Scientist: The target is the bacterial ribonuclease VapC: MYLVDTNVISEIRKQGRANKGVLGFFHAATRDDIDLYLSVVTVGELRRGVELIRHRGDEPQATRLEKWLNTVLQEFGQNILPVDEEIGQVWGRLRVPQPEHALDKLIAATALIHDLTVVTRNVDDFAGTGARVLNPFQ

The starting minibinder is: QRRSPRQRRLILAFMLLYAGFGGAAMSEDDFDEMVAALRELEEEDLDDLIEALSAAVEALEADEDPDEAFRRLMRRLRRIVRRSRRR

Co-folded model of the target and the binder:
Amino acid sequence: MYLVDTNVISEIRKQGRANKGVLGFFHAATRDDIDLYLSVVTVGELRRGVELIRHRGDEPQATRLEKWLNTVLQEFGQNILPVDEEIGQVWGRLRVPQPEHALDKLIAATALIHDLTVVTRNVDDFAGTGARVLNPFQ
Amino acid sequence: QRRSPRQRRLILAFMLLYAGFGGAAMSEDDFDEMVAALRELEEEDLDDLIEALSAAVEALEADEDPDEAFRRLMRRLRRIVRRSRRR
Repeated sequence: MYLVDTNVISEIRKQGRANKGVLGFFHAATRDDIDLYLSVVTVGELRRGVELIRHRGDEPQATRLEKWLNTVLQEFGQNILPVDEEIGQVWGRLRVPQPEHALDKLIAATALIHDLTVVTRNVDDFAGTGARVLNPFQ
Repeated sequence: QRRSPRQRRLILAFMLLYAGFGGAAMSEDDFDEMVAALRELEEEDLDDLIEALSAAVEALEADEDPDEAFRRLMRRLRRIVRRSRRR
């Protein structure tokens, strides 16, 4: 089971052709009936991207991206994982002695509690957390 | 309950493939109509949907013309939807 990171979702949303490895990952997960999850942190990062564009004044683009985001979130549905106390405890442990990359460590804590593999371009950002990590980019 | 986890993943895969083909081949209204139509498919239609999406991924992996591959995908999806509606 997989916990999909922001950069994998954002790759598909960007203009231009999506990475073939990312497409192959989604196709294989669908064929093998493997569940995909998002962290609520990832939802927040995706929303931040929409609001940044809106803040710059590009309302048409912000509206298009918001519509796309809402559709994606509807399809993930109950597979959007909250941060509860158990995840928070693991997160606190992961930030000692090194507190940096706090959001990545929160995603790692979610993956550890739910026994998920993190799917991301940035494998090194998860080093030392104990989470399993997969880079689908080719 | 009307959409299985399998159907939800297939709809997400379609959305991701649409972006993967470069995103410009269809109006936003037509894209929304296709997503809505795919949400209405019955479980018996999902194997055909998987085959259509798999063929599109294979075409991209084989470096086929992405515009032609996308047009083929859309023709197959429209056939699945029409058949489903006639039931």

Colleague: Every structure and every shift in binding discussed here is predicted, not measured.

Scientist: What happens with lysine in place of Arg39 and isoleucine in place of Leu60 on the binder?

Colleague: Predicted affinity is about the same, so the starting design remains the current lead. On helix 2, lysine keeps arginine's hydrogen bond to target Gln74 and salt bridge with Glu75, as a similar positive side chain might. On helix 3, leucine only grazes target Lys20 and Leu23, and isoleucine just Lys20.

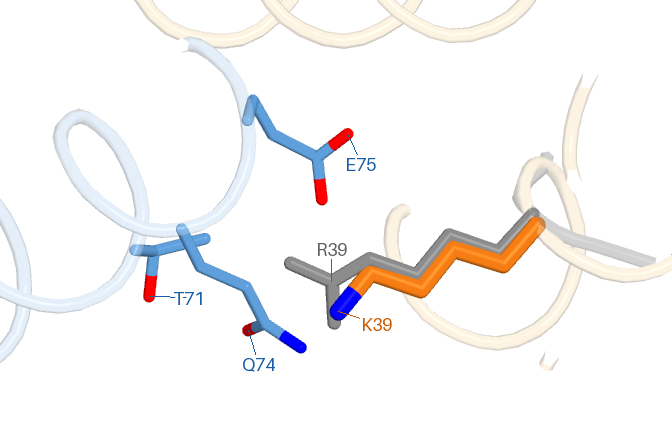
Lysine (orange) in place of binder Arg39 (gray), with target Thr71, Gln74 and Glu75 in blue. Only one of the repeated predictions is pictured each time, with dashes for its possible hydrogen bonds; the text goes by what most predictions agree on, which may be fewer bonds.

Scientist: What about tyrosine in place of Asp32, with threonine in place of Arg39?

Colleague: The complex is predicted to be about as stable, and neither helix 2 change is kept. Tyrosine trades a salt bridge with target Lys67 for packing against Lys67 and Thr71. Threonine loses arginine's bonds and scarcely reaches target Glu75, while binder Leu16 picks up target Val22. The added packing may offset the lost charge pairs.

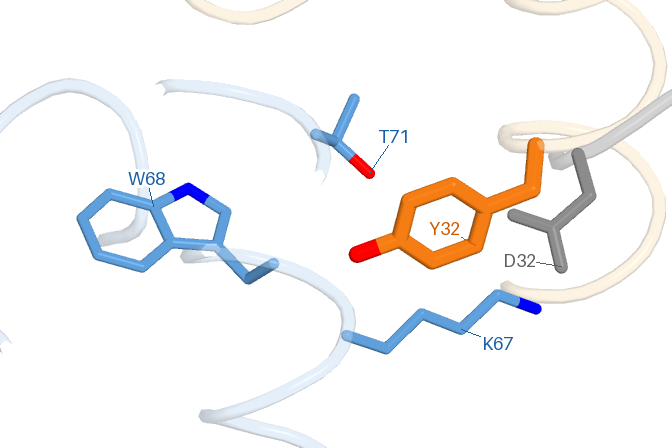
Tyrosine in place of binder Asp32, with target Lys67, Trp68 and Thr71.

Scientist: And glutamine in place of Arg8, on the binder's helix 1?

Colleague: That is predicted to destabilize the complex. Arginine only brushes target Glu75, and glutamine cannot be placed with confidence. Losing a positive charge near that acid could matter, but the contacts don't settle it.

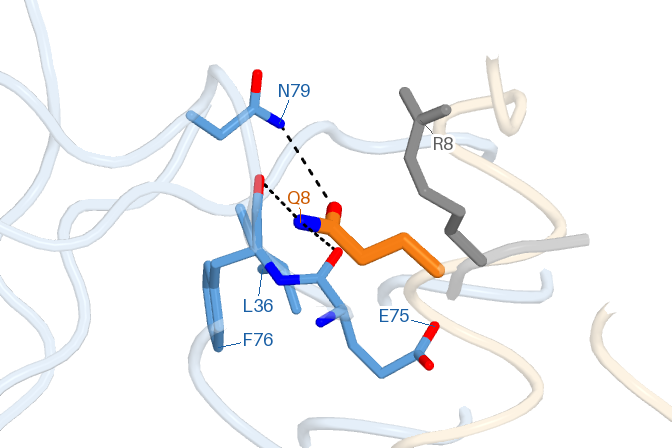
Glutamine in place of binder Arg8, with target Leu36, Glu75, Phe76 and Asn79.

Scientist: How does phenylalanine in place of Ala13 fare?

Colleague: Predicted affinity is higher, and this mutant becomes the current lead. The small alanine on helix 1 hardly reaches target Thr30, whereas the ring rests against Phe26, His27 and Thr30 along a target helix. Binder Arg9 also gains contact with target Ile34. The aromatic side chain probably covers a partly nonpolar patch that alanine leaves open.

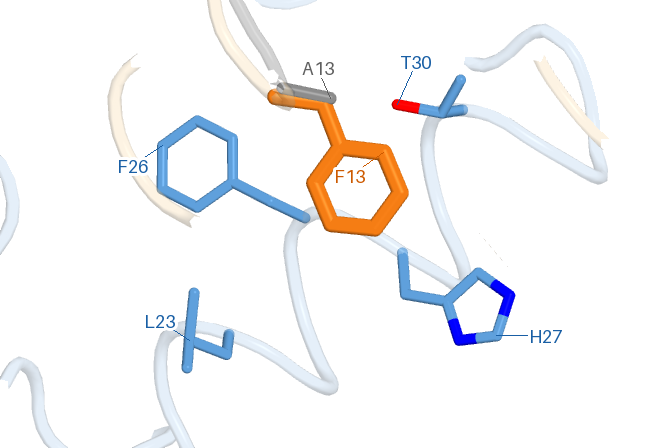
Phenylalanine in place of binder Ala13, with target Leu23, Phe26, His27 and Thr30.

Scientist: Suppose that design has methionine in place of Phe13 and leucine in place of Ser54.

Colleague: The pair lowers predicted affinity, so both are dropped. Methionine still meets target Phe26 and His27 but misses Thr30. On helix 3, leucine lies against target His27 as serine does, but cannot supply serine's hydrogen bond. Either loss could be responsible, despite new contacts from binder Met15 to target Val72 and binder Ala19 to target Arg13.

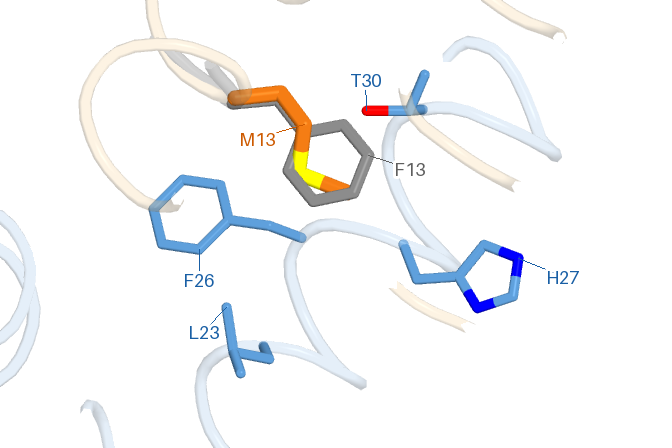
Methionine in place of binder Phe13, with target Phe26, His27 and Thr30.

Scientist: What does tyrosine in place of Arg9 do?

Colleague: It is predicted to destabilize the complex. From helix 1, arginine reaches a target loop, lying against Asp33 and Ile34 and forming salt bridges with Asp33 and Asp35. Tyrosine contacts target Thr30 instead, as does binder Ile50, and binder Glu28 comes away from target Arg64. That acidic loop seems to favor a positive partner.

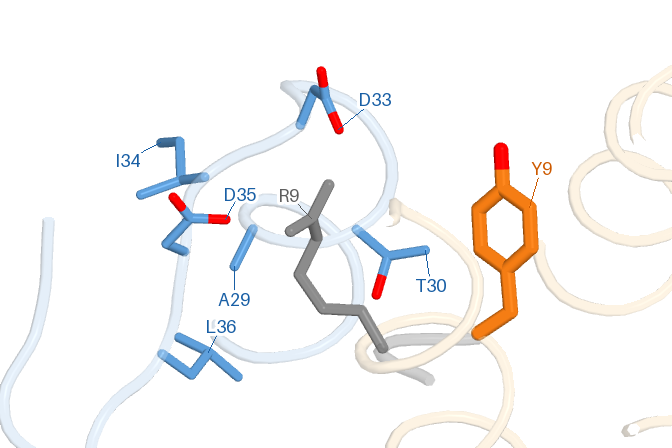
Tyrosine in place of binder Arg9, with target Thr30, Asp33, Ile34 and Asp35.

Scientist: How about alanine in place of both Met15 and Val57?

Colleague: Predicted affinity is much higher, making this the current lead. On helix 1, methionine's packing against target Thr71 gives way to a backbone hydrogen bond with target Trp68. Binder Ala19 now meets that tryptophan too, and binder Phe31 and Val35 settle onto target Thr71. On helix 3, alanine keeps valine's contact with target His27.

Some packing is lost, from binder Arg9, Leu10 and Leu12 to target Ile34, Thr30 and Glu75 respectively. Removing methionine's bulk may let helices 1 and 2 sit closer to the target, but the changes come together, so neither can take the credit alone.

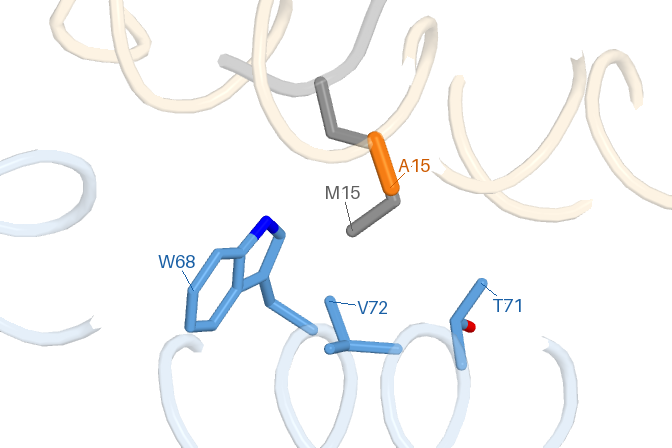
Alanine in place of binder Met15, with target Trp68, Thr71 and Val72.

Scientist: What follows from tyrosine in place of Arg39?

Colleague: A large drop in predicted affinity. Tyrosine touches and hydrogen-bonds to target Glu75, and binder Leu12 regains contact there, but arginine's salt bridge and its bond to target Gln74 are gone. Since the earlier threonine mutant tolerates those losses, albeit in a different setting, the stiff, bulky ring may be part of the cost.

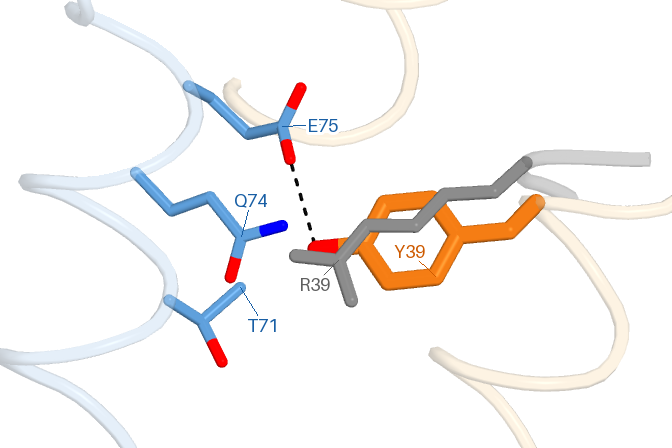
Tyrosine in place of binder Arg39, with target Thr71, Gln74 and Glu75.

Scientist: And glutamate in place of Leu60, on helix 3?

Colleague: The complex is predicted to be less stable. Glutamate keeps leucine's contact with target Leu23 and adds a salt bridge to Arg17. Binder Tyr18 gains target Trp68, while binder Glu58 loses target His27. Putting a charge against the nonpolar Leu23 may cost more than the bridge returns.

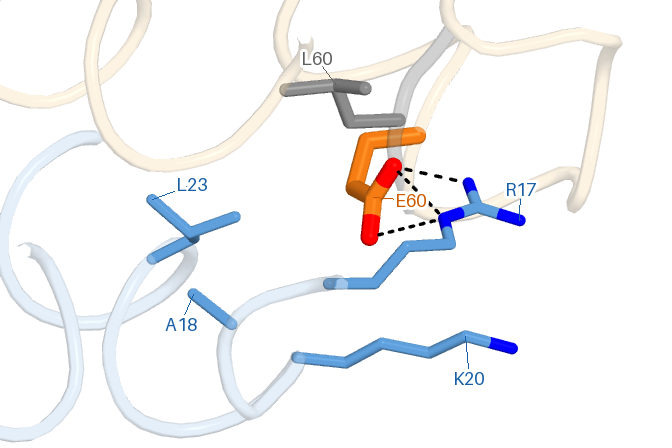
Glutamate in place of binder Leu60, with target Arg17, Lys20 and Leu23.

Scientist: One position along, what about histidine in place of Glu61?

Colleague: Predicted affinity is lower. Glutamate skims target Lys20, Leu23, Gly24 and His27, whereas histidine leans on Lys20 alone, and binder Glu58 again loses target His27. An acid may better suit a spot between the target's lysine and histidine.

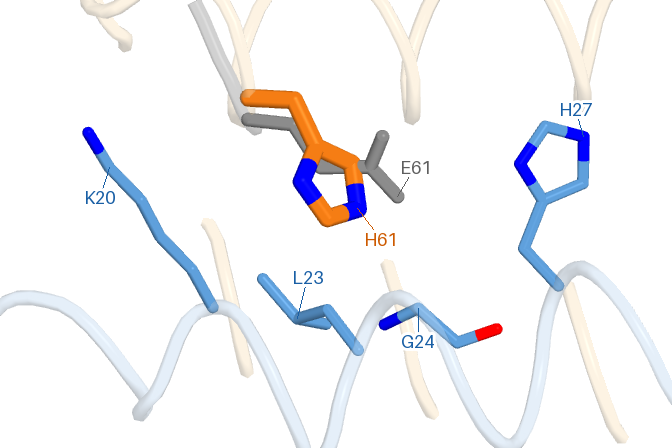
Histidine in place of binder Glu61, with target Lys20, Leu23, Gly24 and His27.

Scientist: Take alanine in place of Leu17, together with isoleucine in place of Glu61.

Colleague: That mutant is predicted to destabilize the complex strongly. On helix 1, alanine loses leucine's light touch on target Leu23. Isoleucine still skims target Lys20, Leu23 and Gly24, but no longer His27. Binder Glu28 gains a salt bridge with target Arg64, and binder Pro66 gains packing against target Arg17. These modest differences don't explain so large a drop, or show which change causes it.

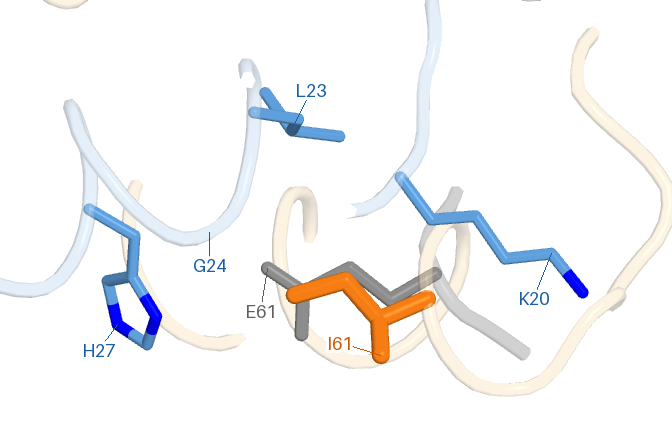
Isoleucine in place of binder Glu61, with target Lys20, Leu23, Gly24 and His27.

Scientist: How does tyrosine in place of Glu28 compare?

Colleague: Predicted affinity is essentially unchanged, and the current lead stays. Glutamate, on helix 2, rests against target Arg64. Tyrosine keeps that contact, adds target Lys67, and hydrogen-bonds to the backbone of Lys67 and Trp68. Those bonds may merely replace ones made with water.

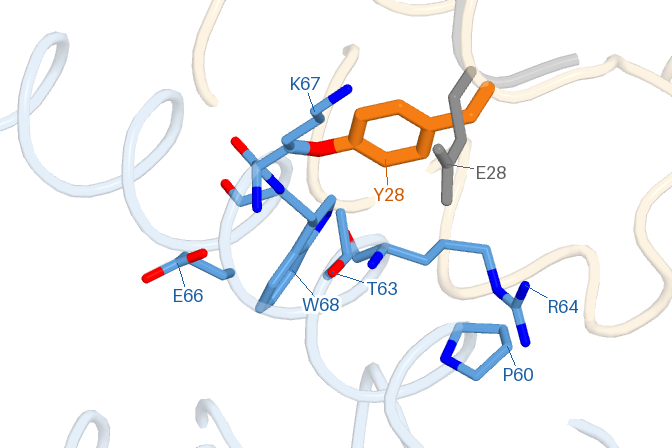
Tyrosine in place of binder Glu28, with target Arg64, Lys67 and Trp68.

Scientist: What about asparagine in place of Ile11, on helix 1?

Colleague: Predicted affinity falls sharply. Both side chains lie against target Glu75, but with asparagine the binder shifts on the target, separating binder Phe13 from target Phe26 and binder Glu58 from target His27. Asparagine is polar and less suited to a helix, so isoleucine may help hold helix 1 in position.

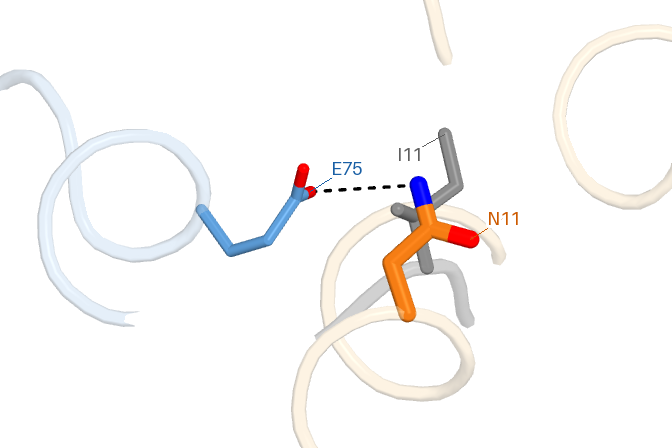
Asparagine in place of binder Ile11, with target Glu75.

Scientist: And histidine in place of Phe13, with glutamine in place of Pro66?

Colleague: Together they are predicted to destabilize the complex greatly. Histidine, like methionine, retains target Phe26 and His27 but not Thr30. On helix 4, glutamine presses against target Arg17, which proline only brushes, and binder Leu60 loses target Leu23. A smaller, more polar ring probably covers phenylalanine's patch less well, though removing the proline could also contribute.

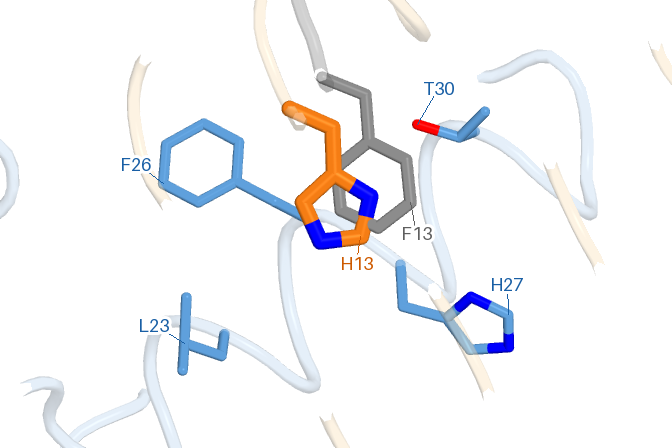
Histidine in place of binder Phe13, with target Phe26, His27 and Thr30.

Scientist: What happens with proline in place of Ala19?

Colleague: It is predicted to stabilize the complex, and this mutant becomes the current lead. Alanine contacts target Ile12, Arg13 and Trp68. Proline keeps the latter two and adds a hydrogen bond between its backbone and that of target Gly16. Binder Leu12 gains target Glu75, and binder Leu16 gains target Trp68. Proline often disrupts helices, but this late in helix 1 it may shape the backbone to fit the target's loop.

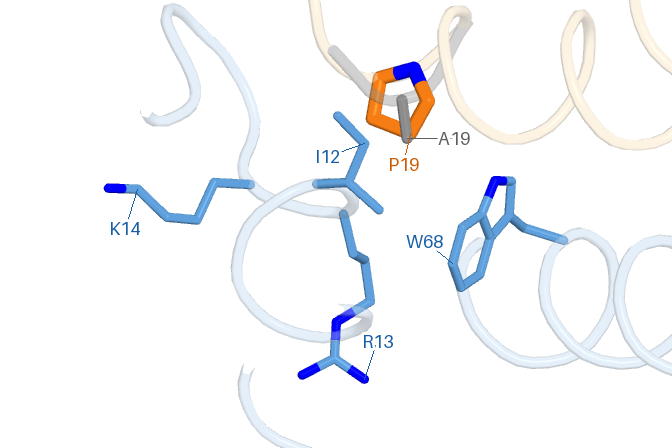
Proline in place of binder Ala19, with target Ile12, Arg13, Lys14 and Trp68.

Scientist: How does glutamate in place of Arg39 fare?

Colleague: Predicted affinity is lower, so arginine stays. The hydrogen bond to target Gln74 survives, but the salt bridge with target Glu75 is replaced by two negative charges close together. Their repulsion is the likely cost.

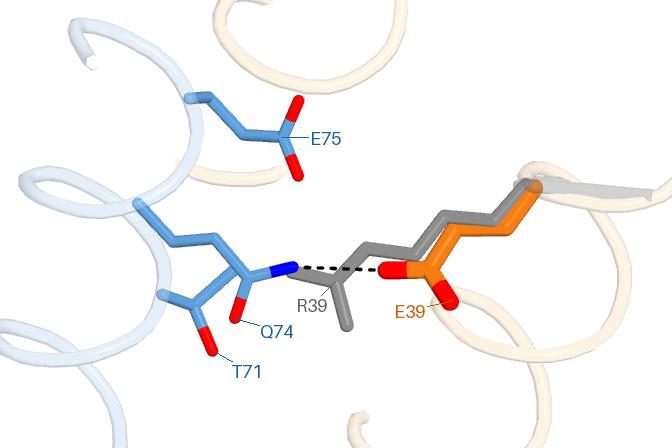
Glutamate in place of binder Arg39, with target Thr71, Gln74 and Glu75.

Scientist: And leucine in place of Asp63?

Colleague: Predicted stability is about level, and the change is not kept. From a binder loop, aspartate forms salt bridges with target Arg17 and Lys20, while leucine simply lies against Arg17. The bridges may be exposed to water and worth little more than that packing.

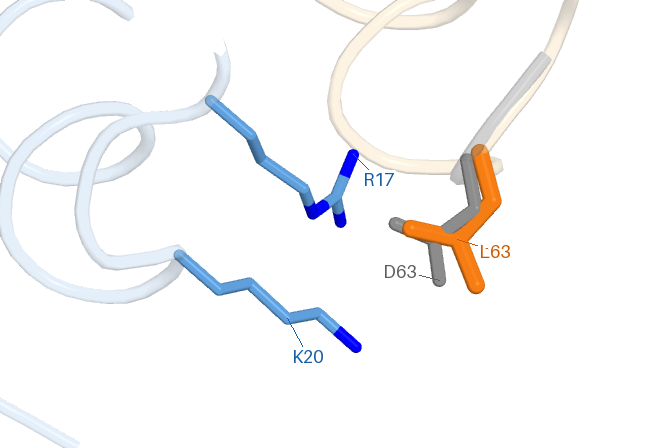
Leucine in place of binder Asp63, with target Arg17 and Lys20.

Scientist: Which design comes out best overall?

Colleague: The one with phenylalanine in place of Ala13, alanine in place of Met15 and Val57, and proline in place of Ala19. Its predicted affinity is much higher than the starting design's, and its interface is modelled with confidence.

Its sequence is: QRRSPRQRRLILFFALLYPGFGGAAMSEDDFDEMVAALRELEEEDLDDLIEALSAAAEALEADEDPDEAFRRLMRRLRRIVRRSRRR

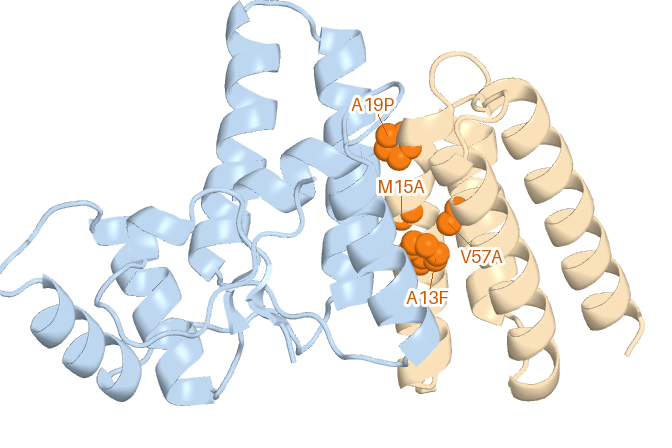
The whole final complex, with the target pale blue, the binder pale orange and side chains that differ from the start as orange spheres.

Scientist: So what does this target want from a binder?

Colleague: The predictions favor a largely nonpolar face on helix 1. That means phenylalanine at binder position 13 for target Phe26, His27 and Thr30, isoleucine at 11 beside target Glu75, and proline at 19 by target Arg13 and Trp68. Binder Leu12 and Leu16 complete that face. Alanines at binder positions 15 and 57 are favored as a pair, with binder Phe31 and Val35 covering target Thr71.

Around that face, they favor positive charge toward the target's acids: binder Arg9 for target Asp33 and Asp35, and Arg39, or perhaps lysine, for target Glu75. Binder Arg8, a nonpolar residue at 60 and Glu61 are also worth keeping, while positions 28 and 63 appear more forgiving.

They disfavor tyrosine at binder position 9 or 39, glutamate at 39 or 60, asparagine at 11 and, judging from paired changes, methionine or histidine at 13. An extra salt bridge or hydrogen bond does not by itself mean higher predicted affinity.